Target, the arsenical resistance operon repressor from Bacillota: MCGKINFRRREMDNKYINISKKLKVLSDPKRLEIVDMLSCEELCACEILEKFDISQPTLSSDMKKLEDANIIKSRKEGKNVFYIVNKENLDELYNLLGKIFESSLDCICKK

Starting binder, a helical minibinder of 86 residues: SLNWQREFARRLRRDVDEARRELPDSPLAQRAERLMRRLERFLDAAEAAGADDDNDDVNVLAAAFYVLLLMMLKPLKKAIKKKRAQ

Co-folded model of the target and the binder:
Amino acid sequence: MCGKINFRRREMDNKYINISKKLKVLSDPKRLEIVDMLSCEELCACEILEKFDISQPTLSSDMKKLEDANIIKSRKEGKNVFYIVNKENLDELYNLLGKIFESSLDCICKK
Amino acid sequence: SLNWQREFARRLRRDVDEARRELPDSPLAQRAERLMRRLERFLDAAEAAGADDDNDDVNVLAAAFYVLLLMMLKPLKKAIKKKRAQ
């Protein structure tokens, strides 16, 4: 009955906190669509503005939220800002979600 | 009502349906189809329970489905593009 499980529990809580933070940022239709577009190719801010009918300040706010959550990366080239998905972090998120949902998502393997 | 959730899910459904048509033997396309059905059932249950677009718990859980589906669709879309280029 001697349980030293608080260390293991603390690590799982941190993973859930990180997952929750990313999912909250992605629980917005505009930010989801931006990430979907970036999953195919690097885009500059001008290209994203062209495809959405939004203002520059609105785009900057959305991109900051995505970058602060480590879902995307940015780089400056001259006066242009370019964005790309953070592939390593998205792959990690995908794997963690798969593990958490394995029993409910894994039903497809039985049929 | 879950208006924006349904609109985004409908776009994912179109992409999954295309992958199933273009890559009928792909295990990944079959997995995406089953996950898509689970998302649709989840949204049905959430609406039946009275959820709307402002429900944070529904939105966060739906986002998990969206991440999984988008990541599955990326290689599928690449494979379709390669097939059509041949």
């Amino acid at each position: 009955m001697c349980g030293k499980i608080n260390f293991r529990r603390r690590e799982m809580d941190n993973k859930y906190i990180n997952i929750s933070k990313k999912l909250k940022v992605l629980s917005d239709p505009k930010r989801l669509e931006i990430v979907d577009m970036l999953s195919c190719e690097e885009l500059c801010a001008c290209e994203i503005l062209e495809k959405f009918d939004i203002s520059q300040p609105t785009l900057s706010s959305d991109m900051k939220k995505l970058e602060d959550a480590n879902i995307i990366k940015s780089r400056k080239e001259g006066k242009n800002v370019f964005y790309i998905v953070n592939k390593e972090n998205l792959d990690e998120l995908y794997n963690l979600l798969g593990k958490i949902f394995e029993s409910s998502l894994d039903c497809i393997c039985k049929k | 009502s879950l208006n924006w959730q349904r609109e985004f899910a409908r776009r994912l459904r179109r992409d999954v349906d295309e992958a199933r048509r273009e890559l009928p033997d792909s295990p990944l396309a079959q997995r995406a189809e089953r996950l898509m059905r689970r998302l649709e059932r989840f949204l049905d249950a959430a609406e039946a329970a009275g959820a709307d677009d402002d429900n944070d718990d529904v939105n966060v859980l739906a986002a998990a489905f969206y991440v999984l589906l988008l990541m599955m669709l990326k290689p599928l879309k690449k494979a379709i593009k390669k097939k059509r280029a041949q």

The site is a helical surface of the target, with a hydrophobic floor (Leu23, Leu26, Leu32, Leu90, Leu93, Tyr94, Leu97, Phe101) and a polar rim (Glu33, Asp36, Ser39). The binder lays helix 3 along the floor, while its helix 1 sits near target Pro29 and its helix 2 reaches target Leu105. All structures and effects on binding here are a structure prediction model's presumably reasonable guesses, and none is measured. Each step mutates the parent sequence, meaning the best design so far.

Step 1 is p.Trp4Val + p.Arg34Phe. Binder Trp4, in helix 1, lies against target Ser27, Asp28 and Pro29, while binder Arg34, in helix 2, has no lasting contact. The pair is predicted to impair binding and is dropped. Val4 reaches only target Pro29, and Phe34 meets target Leu105. The lost cover of the indole ring may outweigh the gains, which include a salt bridge from binder Lys74 to target Asp36.

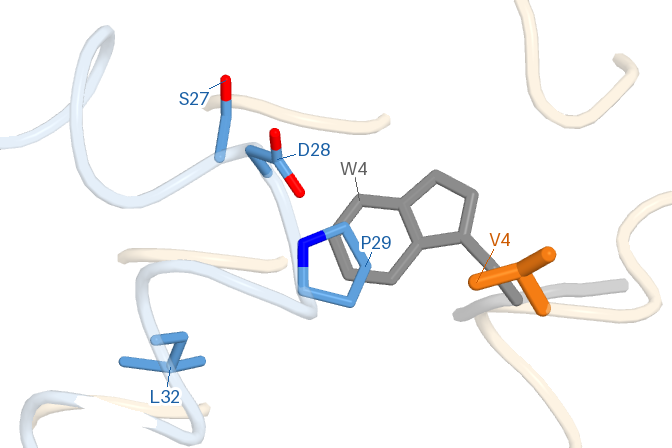
Binder mutation p.Trp4Val, with the old side chain in gray, the new one in orange, and target Ser27, Asp28, Pro29 and Leu32 in blue. Dashes in these pictures mark polar contacts in a single prediction; the discussion ignores those that don't recur across predictions.

Step 2 tries p.Phe8Arg + p.Leu70Met. Binder Phe8, in helix 1, rests on target Leu32, and binder Leu70, in helix 3, grazes target Leu32 and Asp36. Affinity is expected to stay about the same, so the parent sequence stands. Arg8 forms a salt bridge with target Asp36, and Met70 settles against target Leu32 and Asp36. These gains may simply offset the lost aromatic contact.

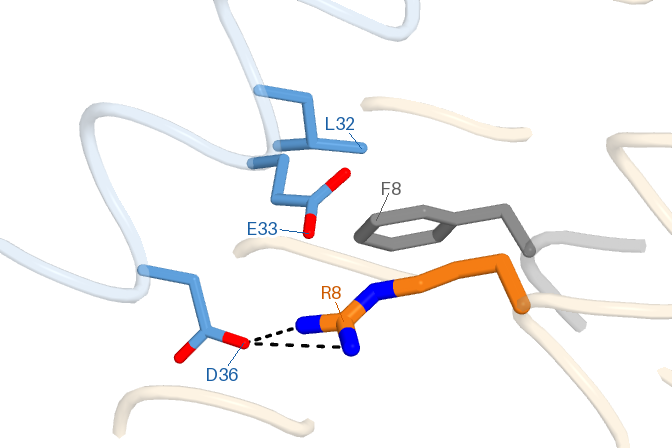
Mutation p.Phe8Arg beside target Leu32, Glu33 and Asp36.

Step 3 makes p.Asp56Glu + p.Pro75Lys, at two helix 3 positions with no steady hold on the target. The result is expected to be a stronger binder and becomes the parent sequence. Glu56 still has no stable partner and Lys75 only brushes target Tyr94, so contacts explain little. Both new residues favor a helix more than those they replace, which may steady the main binding helix.

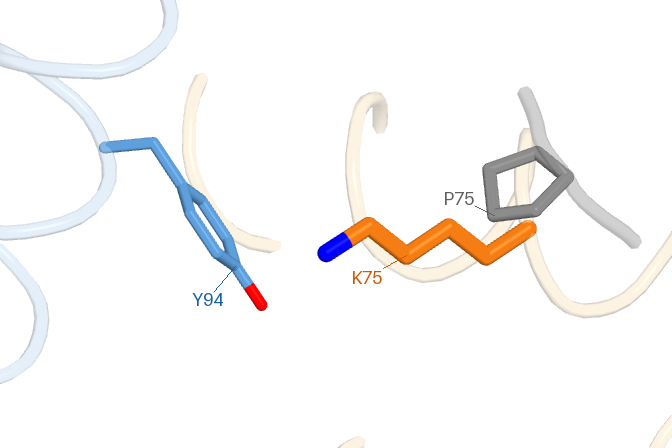
Mutation p.Pro75Lys with target Tyr94.

Step 4 applies p.Phe8Arg + p.Leu70Met to the new parent sequence, where binder Phe8 touches target Leu32 and binder Leu70 touches target Leu32 and Asp36. Predicted binding is essentially unchanged, and the pair is left out. Arg8 now lies over target Pro29 and Leu32 without a salt bridge, while Met70 keeps only target Asp36. This looks like another even exchange.

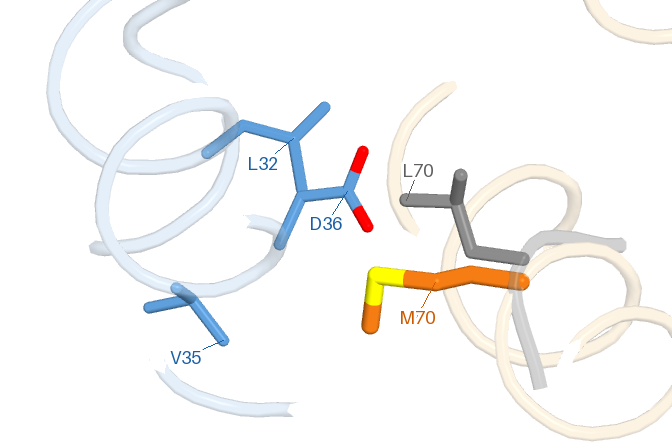
Mutation p.Leu70Met near target Leu32, Val35 and Asp36.

Step 5 is p.Leu35Arg + p.Leu61Ile. These binder leucines, in helices 2 and 3, each lightly touch target Phe101. The mutations are expected to reduce affinity and are discarded. Arg35 leans on target Phe101 and hydrogen bonds to its backbone, but Ile61 loses touch. Binder Arg31 also loses its salt bridge to target Glu102, and binder Met71 leaves target Leu90. Those losses plausibly cost more than the new bond returns.

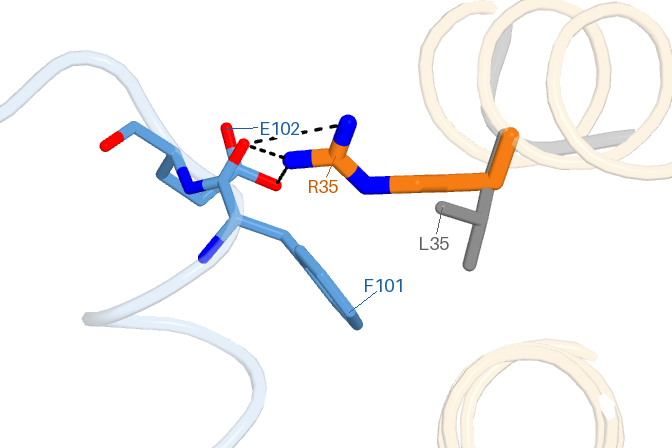
Mutation p.Leu35Arg with target Phe101 and Glu102.

Step 6 combines p.Phe8Arg + p.Ala62Phe. Binder Phe8 sits on target Leu32, and binder Ala62, in helix 3, makes no consistent contact. This is predicted to improve binding greatly, and both mutations enter the parent sequence. Phe62 takes over target Leu32, while Arg8 forms a salt bridge with target Glu33 and a hydrogen bond to the backbone of target Pro29. Binder Tyr66 gains a hydrogen bond to target Asp36, and binder Asn59 replaces Ala63 against target Ser27. The likely advantage is that Leu32 keeps an aromatic partner while polar contacts are added, though neither mutation is tested alone.

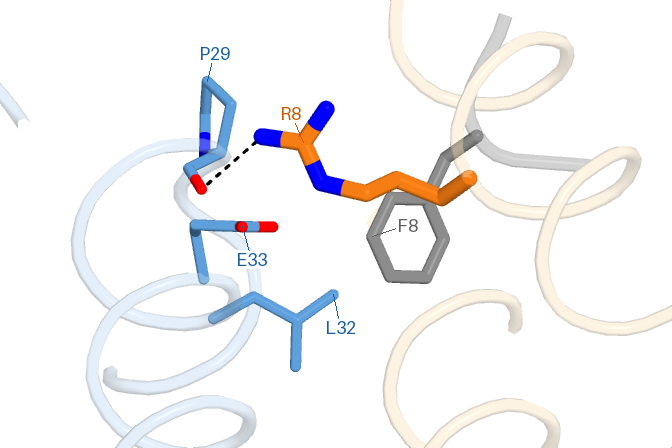
Mutation p.Phe8Arg among target Pro29, Leu32 and Glu33.

Step 7 tests p.Arg38His + p.Asn59His. Binder Arg38, in helix 2, lies against target Leu105, and binder Asn59, in helix 3, against target Ser27. A much weaker binder is expected, and the parent sequence stays. The complex cannot be placed reliably, so there are no new contacts to interpret and the cause is unresolved.

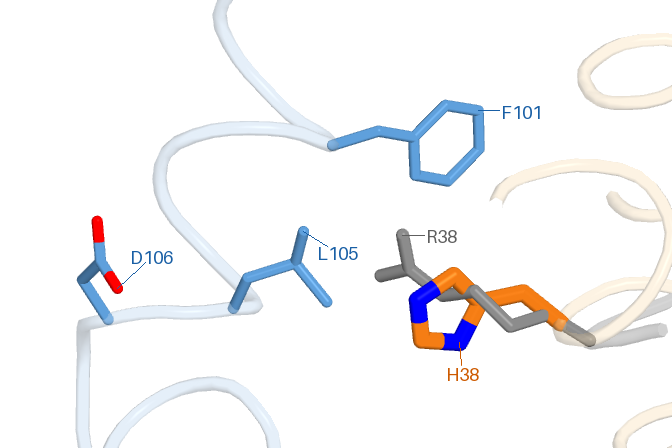
Mutation p.Arg38His with target Phe101, Leu105 and Asp106.

Step 8 is p.Asn59Ser + p.Tyr66Asn. Binder Asn59 meets target Ser27, while binder Tyr66, midway along helix 3, covers target Leu32 and Asp36 and hydrogen bonds to the latter. The pair is predicted to impair binding severely and is set aside. Ser59 hardly reaches target Ser27, and Asn66 retains only target Leu32. Binder Arg8 picks up a salt bridge to target Asp36 but loses its bond to target Pro29. The shorter side chains probably cannot span the gap to the rim.

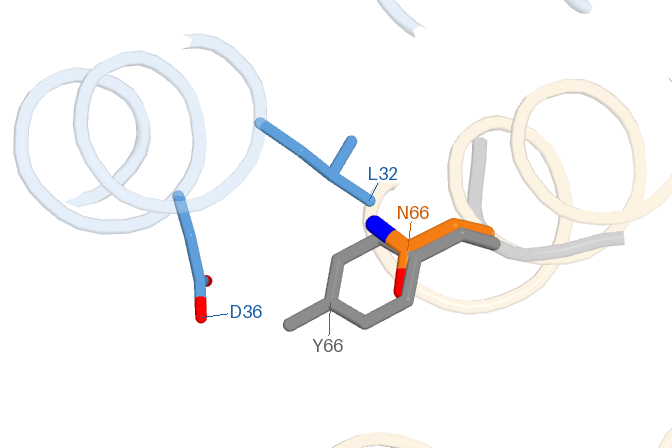
Mutation p.Tyr66Asn beside target Leu32 and Asp36.

Step 9 introduces p.Ala63Ile + p.Phe65Val in helix 3. Binder Ala63 faces target Leu26, and binder Phe65 rests on target Phe101. The change is expected to reduce affinity sharply and is not kept. No trustworthy arrangement of the complex emerges. Crowding at position 63, the missing ring at 65, or the strain of β-branched residues in a helix could each contribute.

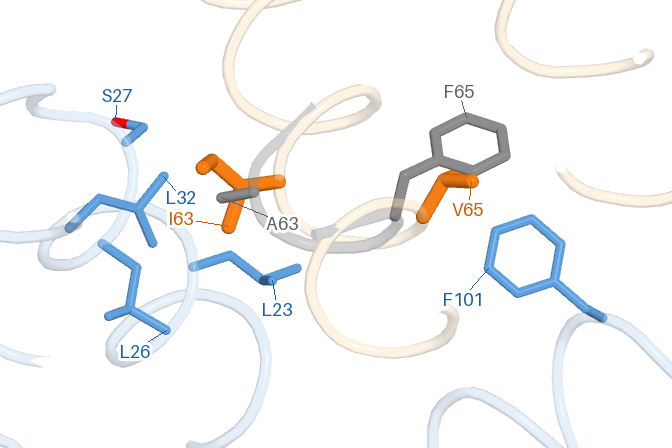
Mutations p.Ala63Ile + p.Phe65Val with target Leu23, Leu26, Ser27, Leu32 and Phe101.

Step 10 makes p.Leu70Met + p.Met71Ile. Binder Leu70 touches target Asp36, and its neighbor Met71 touches target Leu90, Asp91 and Tyr94. Together the mutations are expected to enhance affinity, and both join the parent sequence. Met70 stretches across target Val35, Asp36 and Ser39, while Ile71 holds target Leu90 and Tyr94. The reach of the flexible methionine is a plausible cause. However, p.Leu70Met brings no net gain in steps 2 and 4, so any benefit seems to depend on its surroundings.

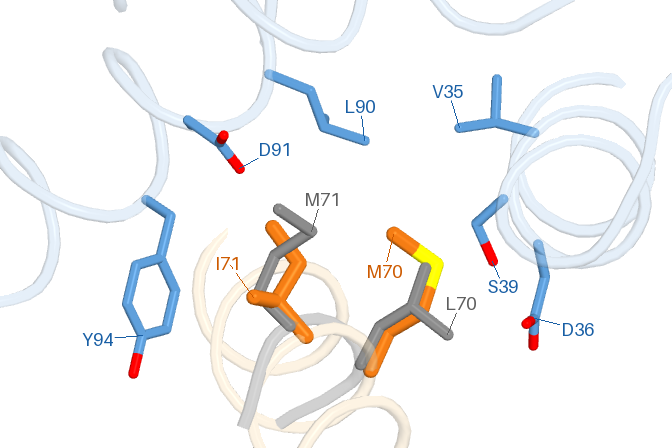
Mutations p.Leu70Met + p.Met71Ile with target Val35, Asp36, Ser39, Leu90, Asp91 and Tyr94.

Step 11 tries p.Val60Ile + p.Ile71Met. Binder Val60, early in helix 3, contacts target Leu23 and Lys24, and binder Ile71 contacts target Leu90 and Tyr94. Binding is predicted to hold level, and the parent sequence is retained. Ile60 keeps the same partners, and Met71 adds target Asp91. Both positions appear to tolerate a similar hydrophobic residue, although opposing effects could be cancelling.

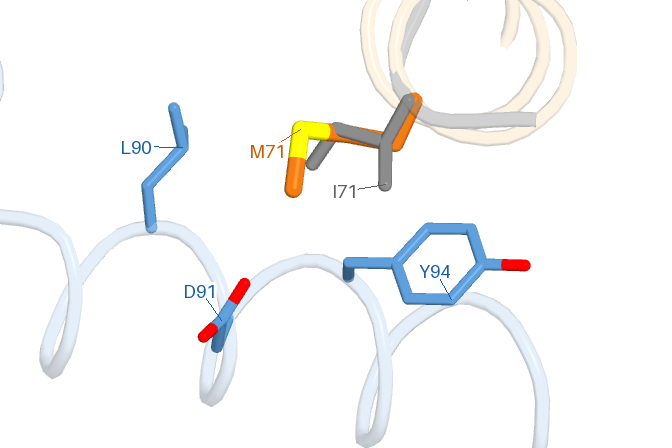
Mutation p.Ile71Met against target Leu90, Asp91 and Tyr94.

Step 12 is p.Phe65Ala + p.Ile71Tyr. Binder Phe65 lies on target Phe101, and binder Ile71 on target Leu90 and Tyr94. The variant is expected to be a far weaker binder and is dropped. Tyr71 hydrogen bonds to the side chain and backbone of target Asp91, but Ala65 has no steady contact. Binder Ala64, Val67 and Met72 also lose target Phe101, Leu93 and Tyr94, respectively. New polar bonds apparently cannot repay a looser fit along the hydrophobic floor.

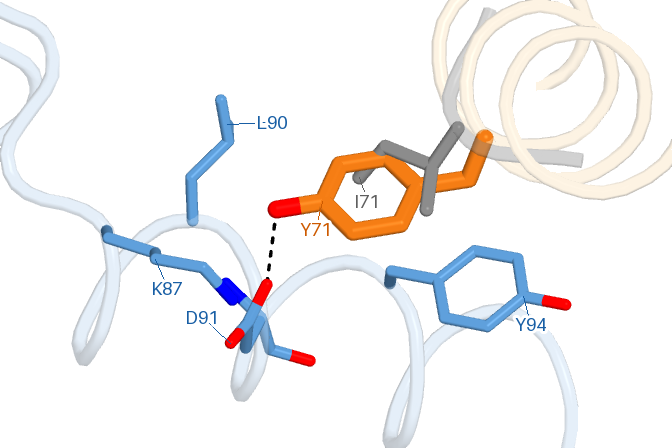
Mutation p.Ile71Tyr near target Lys87, Leu90, Asp91 and Tyr94.

Step 13 pairs p.Ala64Phe + p.Lys74Val in helix 3. Binder Ala64 nestles among target Leu23, Leu97 and Phe101, and binder Lys74 hydrogen bonds to the backbone of target Ser39. This is predicted to impair binding greatly, so neither is carried forward. Phe64 adds target Ile100, but binder Phe65 comes off target Phe101, and Val74 merely skims target Ser39. The large ring may wedge the helix outward, and valine's side chain cannot donate the hydrogen bond.

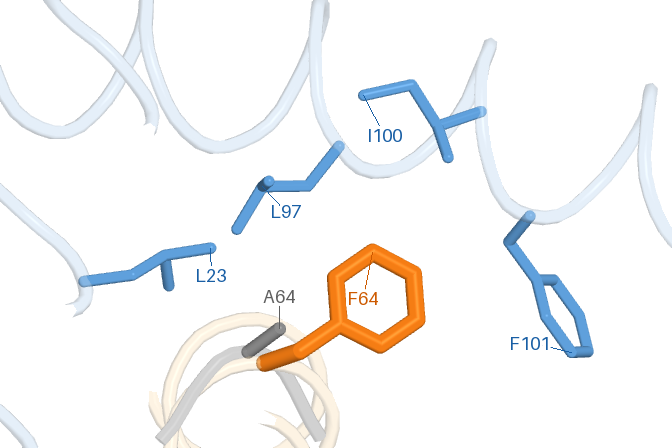
Mutation p.Ala64Phe among target Leu23, Leu97, Ile100 and Phe101.

Step 14 tests p.Val60Ile + p.Met70Phe. Binder Val60 meets target Leu23 and Lys24, and binder Met70 spans target Val35, Asp36 and Ser39. The pair is expected to reduce affinity markedly and is discarded. Ile60 keeps its partners, but Phe70 loses target Asp36, and binder Tyr66 loses its hydrogen bond to that residue, although helix 1 gains some packing. Since Ile60 appears tolerated in step 11, the rigid ring at position 70 is the likelier cause.

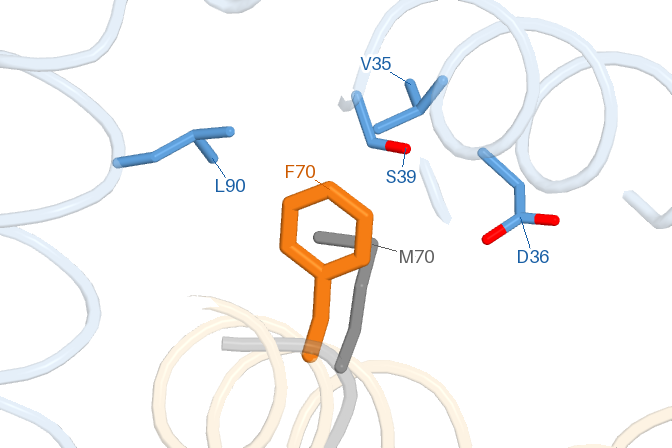
Mutation p.Met70Phe with target Val35, Asp36, Ser39 and Leu90.

Step 15 is p.Glu56Asp + p.Met70Lys. Binder Glu56 just brushes target Lys24, while binder Met70 covers target Val35, Asp36 and Ser39. A much weaker binder is expected, and the parent sequence stands. Asp56 has no stable contact, and Lys70 trades the methionine's packing for a salt bridge to target Asp36. Binder Arg11 also loses its salt bridge to target Glu33. The charge pair is probably a poor substitute for packing, though undoing part of step 3 may matter too.

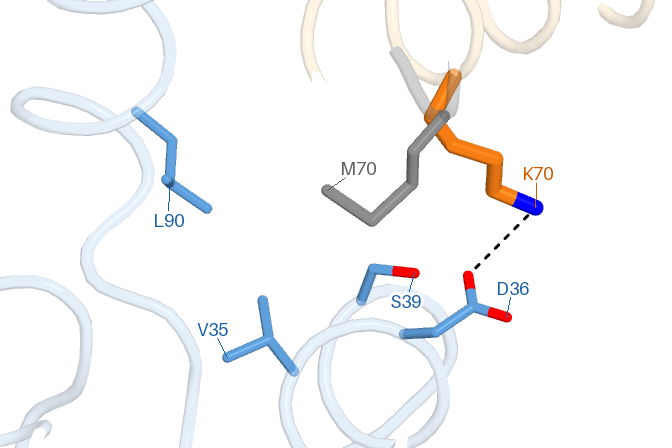
Mutation p.Met70Lys beside target Val35, Asp36, Ser39 and Leu90.

Step 16 makes p.Arg8Met + p.Phe65Tyr. Binder Arg8 bonds to target Glu33 and the backbone of target Pro29, and binder Phe65 touches target Phe101. Predicted affinity barely moves, and the mutations are not adopted. Met8 lies on target Pro29 and Leu32, Tyr65 keeps target Phe101, and binder Met70 slips off target Ser39. Nonpolar contact seems able to stand in for the arginine's bonds, which hints that Phe62 matters more in step 6.

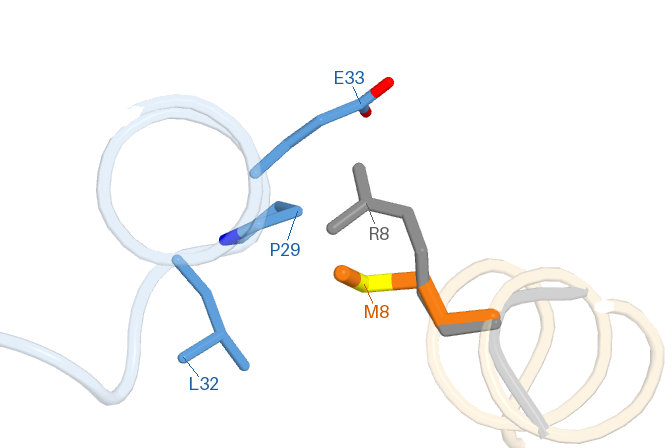
Mutation p.Arg8Met near target Pro29, Leu32 and Glu33.

Step 17 tries p.Ile71Met + p.Ala79Glu. Binder Ile71 rests on target Leu90 and Tyr94, and binder Ala79, late in helix 3, has no regular partner. The variant is expected to bind about equally well, leaving the parent sequence in place. Met71 again adds target Asp91, and Glu79 stays unengaged. Together with step 11, this suggests that isoleucine and methionine serve alike at position 71.

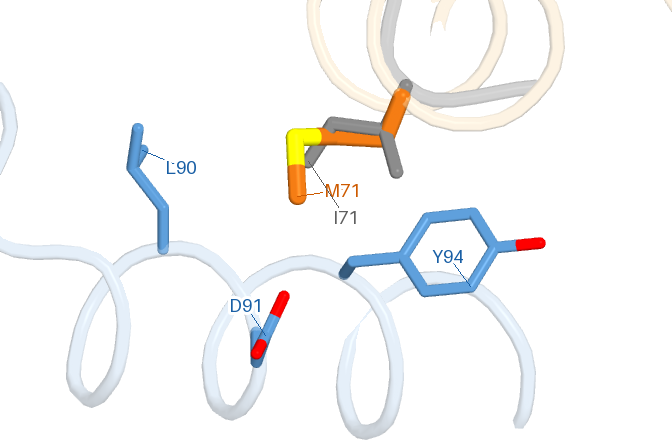
Mutation p.Ile71Met with target Leu90, Asp91 and Tyr94.

The best design overall is the one from step 10: SLNWQRERARRLRRDVDEARRELPDSPLAQRAERLMRRLERFLDAAEAAGADDDNEDVNVLFAAFYVLLMIMLKKLKKAIKKKRAQ

It carries p.Phe8Arg + p.Asp56Glu + p.Ala62Phe + p.Leu70Met + p.Met71Ile + p.Pro75Lys. It is expected to be a far stronger binder than the starting design, and its interface is predicted with confidence.

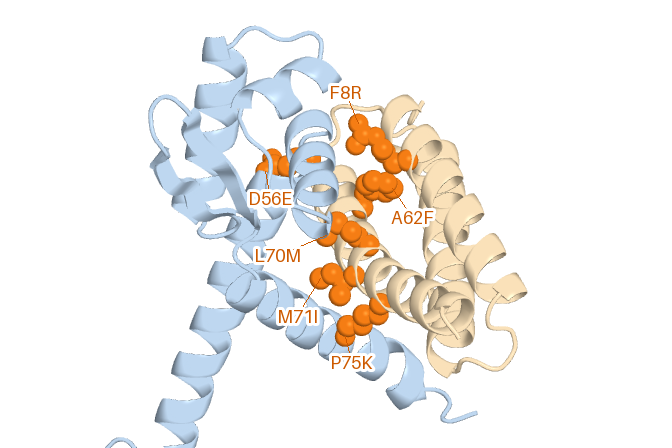
The whole final complex, with the target in pale blue, the binder in pale orange, and side chains that differ from the start as orange spheres.

Against this target, the predictions favor a well-formed helix 3 seated closely on the hydrophobic floor. Because the mutations come in pairs, preferences at single positions are inferences. Binder Ala63 and Ala64 appear best kept small, facing target Leu23, Leu26, Leu97 and Phe101. Around them, binder Val60, Val67, Leu68, Ile71 and Met72 supply nonpolar packing, with isoleucine apparently acceptable at 60 and methionine at 71. Aromatic rings are favored at binder position 62, over target Leu32, and at 65, over target Phe101.

At the rim, the favored binder has Tyr66 hydrogen bonding to target Asp36, a flexible Met70 across target Val35, Asp36 and Ser39, and Lys74 reaching the backbone of target Ser39. Binder Arg8 and Arg11 pair with target Glu33, though position 8 also seems to accept methionine. Binder Trp4, Leu35, Arg38, Asn59 and Leu61 are safest left alone. The predictions disfavor designs with bulk at binder positions 63 or 64, short side chains at 65 or 66, a ring or a positive charge at 70, and possibly a proline within helix 3. They also weigh against new hydrogen bonds or salt bridges that come at the cost of hydrophobic packing.